Minibinder variants against sea bass sequestosome-1-like protein

The chemical problem at this site is to cover two kinds of surface with one small protein. The target, sequestosome-1-like from Dicentrarchus labrax, presents a helix bearing aromatic and polar side chains, next to a loop rich in positive charge. All structures and effects on binding here come from computation, not from experiment.

Target sequence: MPVQVHARLLGKNESVKEVRKFDVSQSFFHRNFAYFHTKIAEAFHLRKRFKLYYKDNDEMVVFSSDNELATALTTVQDNVFNVYIKVSEQSKSKPKPNNV

Starting binder, 94 residues: SKIIKKIEKILKDFKKDHDKVMKKADKGGVSLKELMDEMAKLSKAYSKVHKLYMEVDEDDEEELKVAEKAFKKLEKAMKKVDKKIIKLIKKANN

Folding the sequences together gives this model.
């Protein structure tokens, strides 16, 4: 039984830049944050520096572990998992030009 | 590299167990519990590779590619197990 992921890539002011939808088998998905993180990275052509959030009572809640993913999944309605993505800006490719 | 060697060990360890489980499944001698246990082992292996992947420098293309290939191998194994799980569930709902 698949869960349909509705993933929204957010911009600087939380505007939606890109939306992608895909199905994930519950067998893969349940309690496997690493798999989910990798599938998001593949879908949006992101490397690895991004954070994942779900909404709970209008609050954006980050999830980054199997347990936090399990909690996020309790908020799923109608087999749709709404996920929001924020790309971390300052990766290692900018090794402190500001210090000068 | 240390990360590449660790990933290669994870892949070697999972493959032996996975091949044994899938051979048993192809003969029809596997339970739903056994397949779900195998999926849990694959998920654990995936998480170990992911932890190593998150340690890789973004500019180290060799290590990134090794990790990405490992994810692909593990996902392929997970898809095979999932297909067997779905088949058993459909058979039970017959």
């Amino acid at each position: 039984m698949p869960v349909q992921v509705h993933a929204r890539l957010l911009g600087k002011n939380e505007s939606v830049k890109e939306v992608r939808k895909f199905d994930v088998s519950q067998s893969f998905f349940h309690r496997n944050f690493a798999y989910f993180h990798t599938k998001i990275a593949e879908a949006f052509h992101l490397r690895k520096r991004f954070k994942l959030y779900y909404k709970d009572n209008d609050e954006m809640v980050v999830f980054s572990s199997d347990n936090e993913l399990a909690t996020a999944l309790t908020t799923v309605q109608d087999n749709v998992f709404n996920v929001y993505i924020k790309v971390s800006e300052q990766s290692k490719s900018k090794p402190k030009p500001n210090n000068v | 590299s240390k990360i590449i060697k660790k990933i290669e060990k994870i892949l070697k360890d999972f493959k032996k167990d996975h091949d044994k489980v899938m051979k048993k499944a192809d003969k029809g001698g596997v339970s739903l519990k056994e397949l779900m246990d195998e999926m849990a082992k694959l998920s654990k292996a995936y998480s170990k590779v992911h932890k190593l992947y998150m340690e890789v420098d973004e500019d180290d293309e060799e290590e990134l590619k090794v990790a990405e290939k490992a994810f692909k191998k593990l996902e392929k194994a997970m898809k095979k197990v999932d297909k067997k799980i779905i088949k058993l569930i459909k058979k039970a709902n017959n």

The binder lays its second and third helices across the target's F28, A34, Y35, H37 and T38. The turn between those helices meets the target's basic loop of R47, K48 and R49. Every change is made in the binder, starting from the best design so far.

The first variant is E55R, at a helix 2 glutamate that only grazes target K48. Introduced into the starting design, it produces no net change in predicted binding. The arginine finds no lasting partner, so the charge at this peripheral position probably matters little. E55 stays.

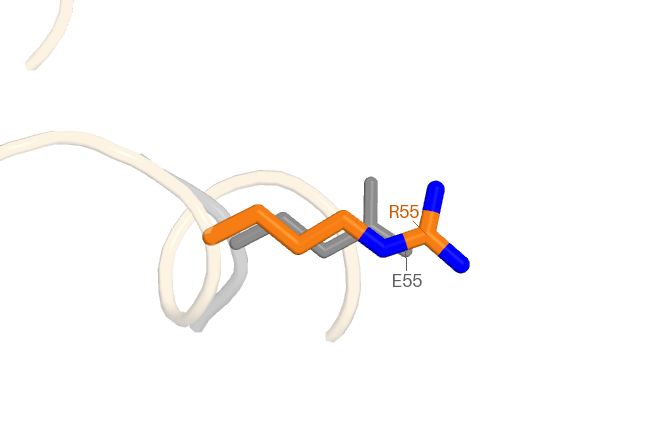
Binder change E55R, with no target residue near enough to draw; close-ups show old side chains in gray, new ones in orange and target residues in blue. These views use one predicted model apiece and draw its polar contacts as dashes; the text goes by what most predictions agree on, which may be fewer bonds.

In S47N+E58T+E61A, the serine sits loosely by target N32, while E58 in the turn and E61 in helix 3 form salt bridges to target R49 and R47. With these changes, the modelled binder appears to bind just as tightly. Both bridges go, but the binder moves, its N47 hydrogen bonds to target N32, and its K72 pairs with target E42. The new contacts may offset the losses. None of the changes is kept.

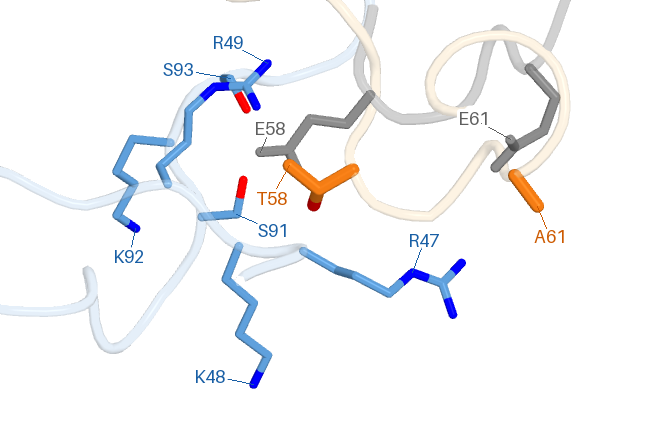
E58T and E61A, with target R47, K48, R49 and S91 to S93.

K5M replaces a helix 1 lysine that has no regular contact with the target. Predicted binding improves, and the change is kept. The methionine makes no lasting contact either, so the interface does not explain the gain.

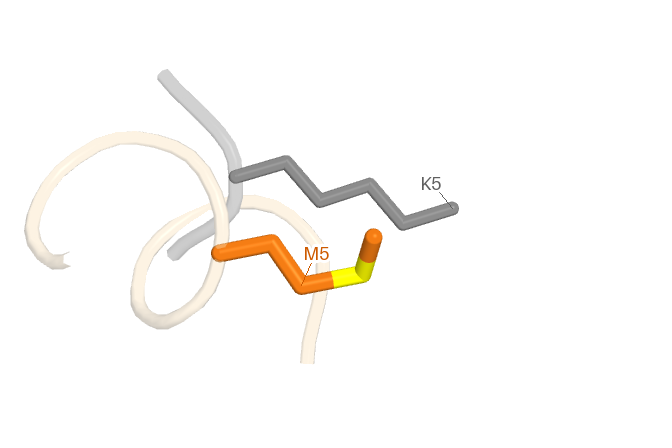
K5M, with no target residue near enough to draw.

H50F alters a helix 2 histidine that rests on target A34 and H37 and hydrogen bonds to the latter. The computed verdict is neutral for binding. Phenylalanine covers the same residues without the hydrogen bond, suggesting that a ring filling this space is enough. H50 stays.

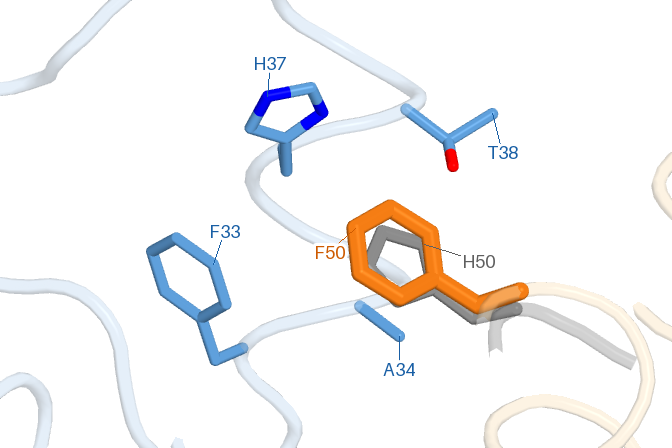
H50F, with target F33, A34, H37 and T38.

Y46F removes the hydroxyl from a helix 2 ring lying against target A34, Y35 and T38. Introduced into the best design so far, it produces a predicted gain in binding and is carried forward. Phenylalanine keeps the same partners. It plausibly fits as well while avoiding the cost of taking a polar group out of water.

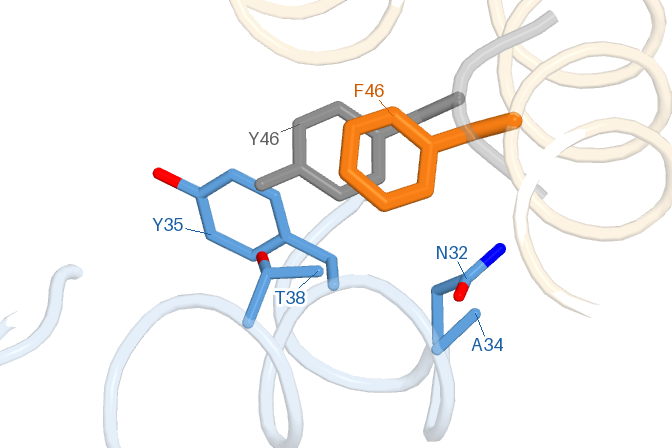
Y46F, with target N32, A34, Y35 and T38.

M54D changes a methionine near the end of helix 2 that leans on target K48 and shares a backbone hydrogen bond with it. With M54D, the model appears to bind far less tightly. The binder docks differently, with the aspartate forming a salt bridge to target R49. A short, charged group probably cannot replace methionine's nonpolar contact with the lysine's carbon chain. M54 stays.

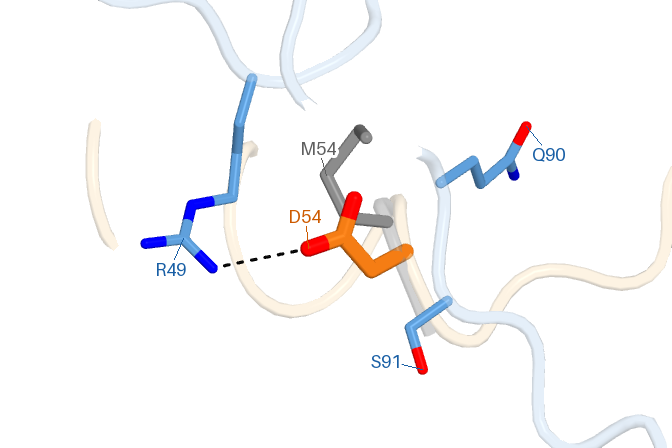
M54D, with target R49, Q90 and S91, and the old binder overlaid on the new pose.

In Y53L+E61K+D82E, the helix 2 tyrosine lies along target R47 and K48 and hydrogen bonds to the R47 backbone. E61 pairs with that same arginine, and D82 in helix 3 touches target F29. Predicted binding worsens greatly, and the set is dropped. No reliable docking emerges. Losing the ring and placing a lysine near the basic loop could both contribute, but their effects cannot be separated.

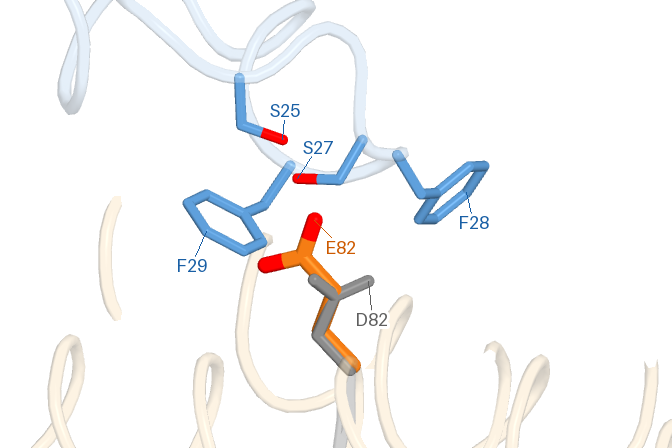
D82E, with target S25, S27, F28 and F29, and the variant overlaid on the earlier pose.

Y53E+M54Q+K72N replaces both helix 2 residues that lie against target K48, along with a helix 3 lysine paired with target E42. The computed verdict is strongly destabilizing, and the variant is discarded. Its position on the target is uncertain, so new contacts cannot be read. Polar side chains at 53 and 54 may shelter the loop's carbon chains poorly.

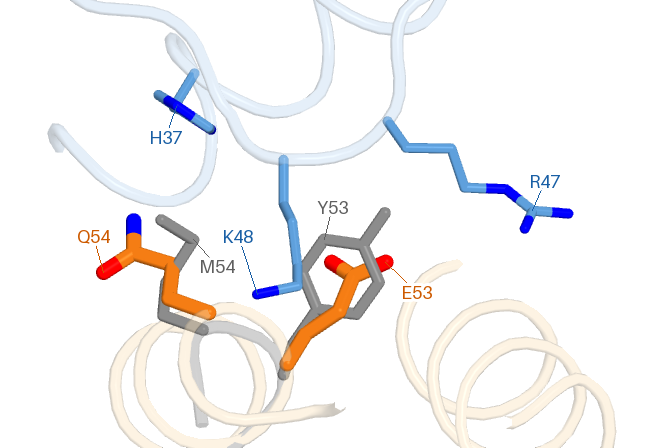
Y53E and M54Q, with target H37, R47 and K48, and the variant overlaid on the earlier pose.

In M39W+M54L+E75F, M39 in helix 2 touches target F28 and F29, and M54 rests on target K48. E75 in helix 3 hydrogen bonds to target Y35 and forms a salt bridge to target K39. Together the changes produce a large loss in predicted binding and are not kept. F75 spreads over the target helix but cannot make those polar bonds, and W39 hardly reaches target F29. The binder slides, and its Y53 leaves the loop. Extra hydrophobic bulk seems a poor substitute for fit.

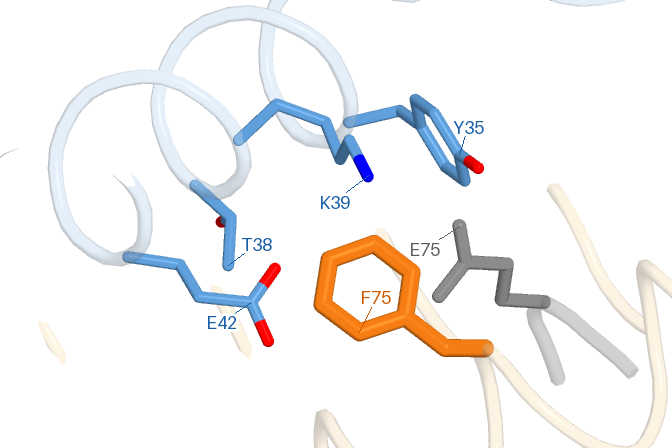
E75F, with target Y35, T38, K39 and E42.

E55A shortens a glutamate that now has no consistent target partner. The modelled binder appears to bind just as tightly. Alanine only brushes target K48, which again suggests a tolerant position. The best design so far is unchanged.

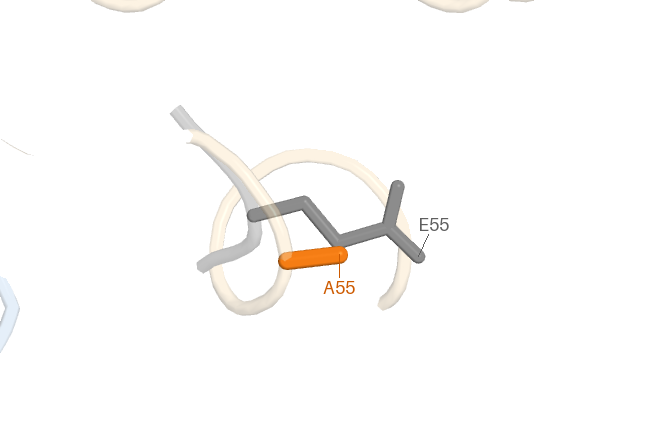
E55A, with no target residue near enough to draw.

E55A+E58D+A70G combines that change with one at E58, which pairs with target R49, and one at A70, a helix 3 residue out of contact with the target. Predicted binding improves, and all three are carried forward. D58 forms salt bridges to both target K48 and R49, while Y53 moves its hydrogen bond to K48. The shorter acid may sit better between the two charges. E55A was neutral alone, but a contribution from A70G, or from the combination, cannot be excluded.

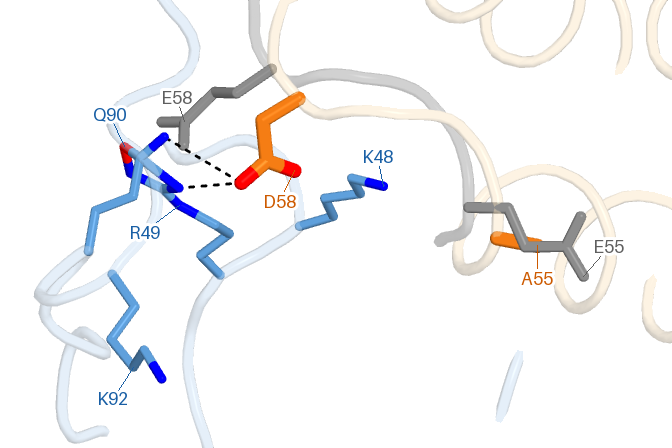
E58D and E55A, with target K48, R49, Q90 and K92.

F46I+D58Y+D59S changes the ring on the target helix, the doubly paired aspartate, and a neighboring turn residue without a target partner. The computed verdict is strongly destabilizing, and none is kept. The binder is displaced. Its I46 reaches only target Y35, and Y58 lies against target R47 and K48 without any salt bridge. Weakening both parts of the interface at once is a likely cause.

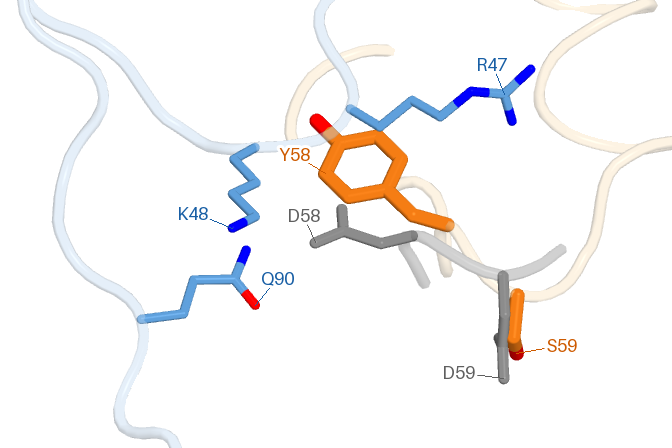
D58Y and D59S, with target R47, K48 and Q90, and the old binder overlaid on the new pose.

E68K reverses the charge of a helix 3 glutamate paired with target R47. Introduced into the best design so far, it produces no net change in predicted binding. The bridge disappears and binder L64 loses touch with R47, but D58 gains a backbone hydrogen bond to that arginine, perhaps compensating. E68 stays.

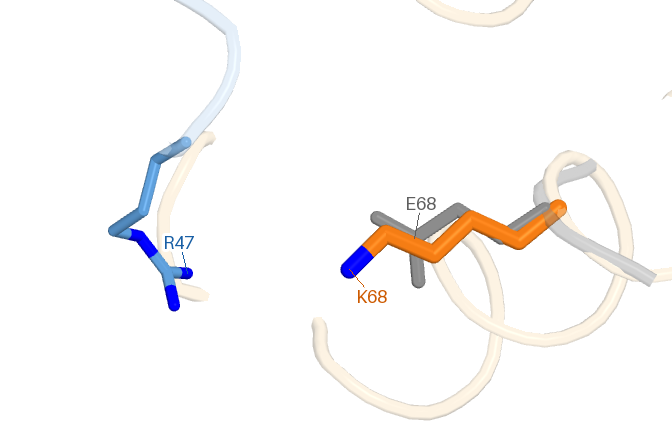
E68K, with target R47.

F46Y+F71Y+M78F adds a hydroxyl to each of two rings that touch target T38, and replaces a helix 3 methionine nestled against target F29 and Y35. With these changes, the model appears to bind less tightly, so they are dropped. Y46 hydrogen bonds to target T38 and Y71 stays against it, but F78 loses the methionine's contacts. A rigid ring may fit there less well than a flexible chain, and the earlier single change at 46 already favored phenylalanine.

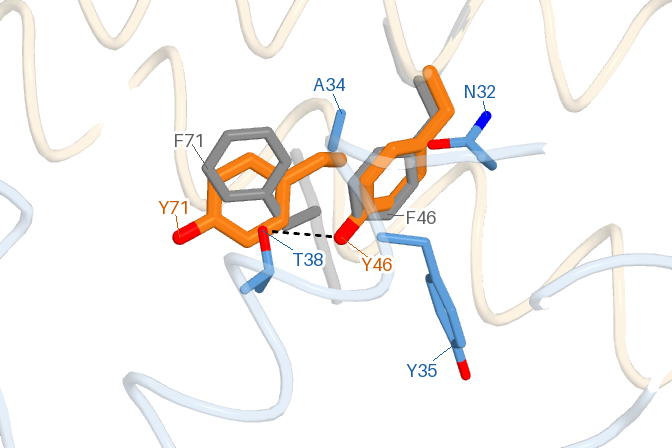
F46Y and F71Y, with target N32, A34, Y35 and T38.

L64Y enlarges a helix 3 leucine lying against target R47 and K48. Predicted binding holds. Tyrosine touches the same pair, suggesting that either side chain offers enough nonpolar surface. L64 stays.

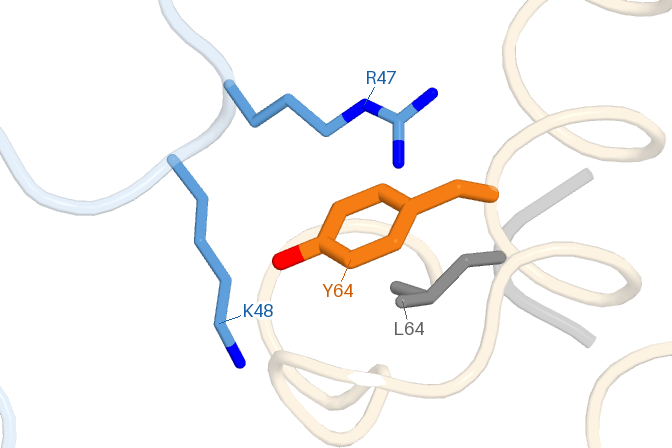
L64Y, with target R47 and K48.

In M39F+S47N+D58E, the methionine touches target F28 and F29, the serine now hydrogen bonds to target N32, and the aspartate bridges target K48 and R49. The computed verdict is destabilizing, and the set is not kept. F39 trades target F29 for S27, the binder's hydrogen bonds to N32 vanish, and E58 pairs only with R49. These losses may add up, though none is tested alone here.

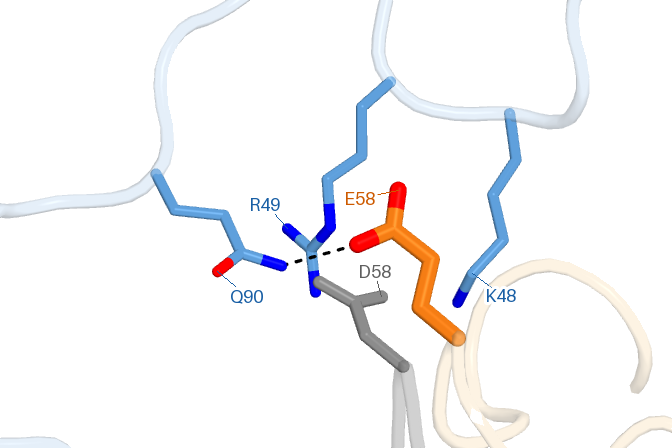
D58E, with target K48, R49 and Q90.

Y53D replaces the tyrosine that lies against target K48 and shares a backbone hydrogen bond with it. This single change produces a large loss in predicted binding and is dropped. The binder no longer has a well-defined placement. Although an acid complements the loop's charge, the ring's broad surface seems to be what this position needs, consistent with the earlier sets containing Y53L and Y53E.

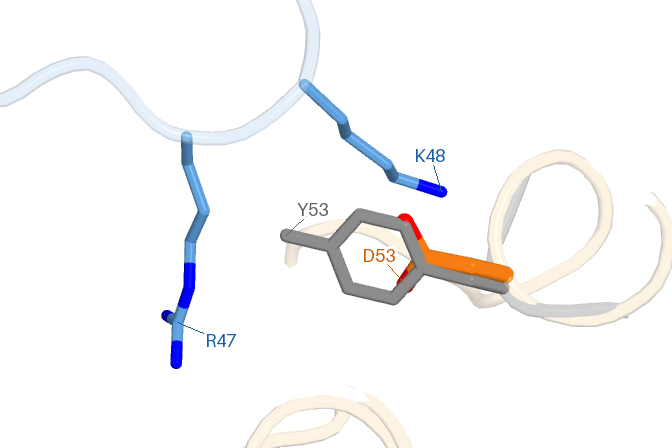
Y53D, with target R47 and K48, and the variant overlaid on the earlier pose.

F46L+E61Q+E75S changes the ring over target A34, Y35 and T38, the glutamate paired with target R47, and the glutamate bonded to target Y35 and K39. The modelled binder appears to bind far less tightly, and the set is discarded. L46 no longer reaches T38, while Q61 and S75 only skim their partners. Reduced coverage and lost salt bridges probably share the blame.

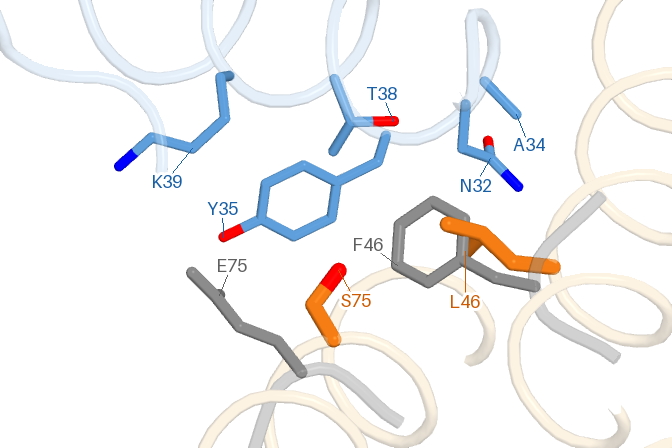
F46L and E75S, with target N32, A34, Y35, T38 and K39.

E68R again replaces the helix 3 glutamate paired with target R47. Predicted binding holds, and E68 stays. The new arginine sits near a like charge, while D58 gains a backbone hydrogen bond to target R47. As with E68K, the salt bridge appears dispensable.

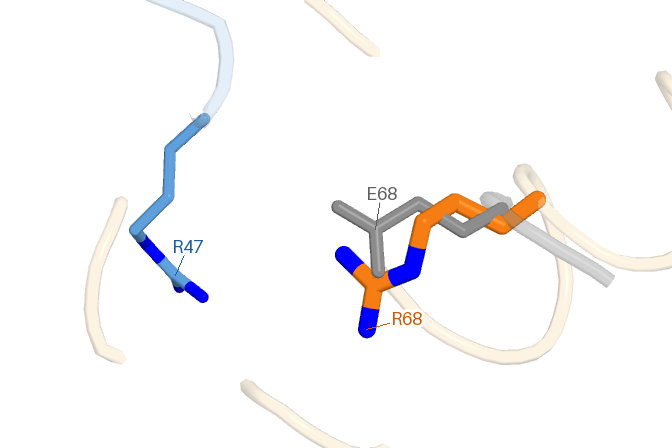
E68R, with target R47.

The best design overall carries K5M+Y46F+E55A+E58D+A70G. Its interface is modelled with confidence, and it is predicted to bind far better than the starting binder.

Final sequence: SKIIMKIEKILKDFKKDHDKVMKKADKGGVSLKELMDEMAKLSKAFSKVHKLYMAVDDDDEEELKVAEKGFKKLEKAMKKVDKKIIKLIKKANN

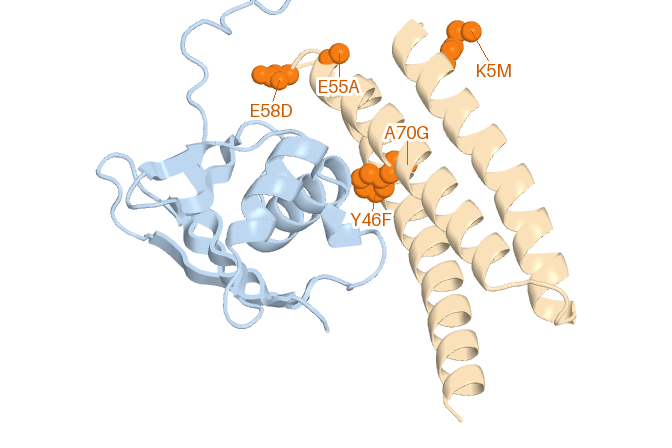
The final complex, with the target in pale blue, the binder in pale orange, and side chains that differ from the start as orange spheres.

Along the target helix, the predictions favor phenylalanine at binder position 46, covering A34, Y35 and T38, with histidine or phenylalanine at 50 against H37. They also support keeping binder M39 and M78 by the target's aromatic residues, S47 by target N32, and E75 by target Y35 and K39, although these were changed only in groups.

At the target's basic loop, the predictions favor nonpolar contact as well as opposite charge. Binder Y53 and M54 lie against target K48, and leucine or tyrosine serves at 64. Aspartate at 58 reaches both target K48 and R49, though its benefit is never isolated. Binder positions 55 and 68 tolerate even a reversed charge, and E61 can be lost in at least one combination. The clearest thing to avoid is aspartate at 53 or 54. Sets that put an aliphatic residue at 46, or remove the acid at 75, also fare poorly in the models.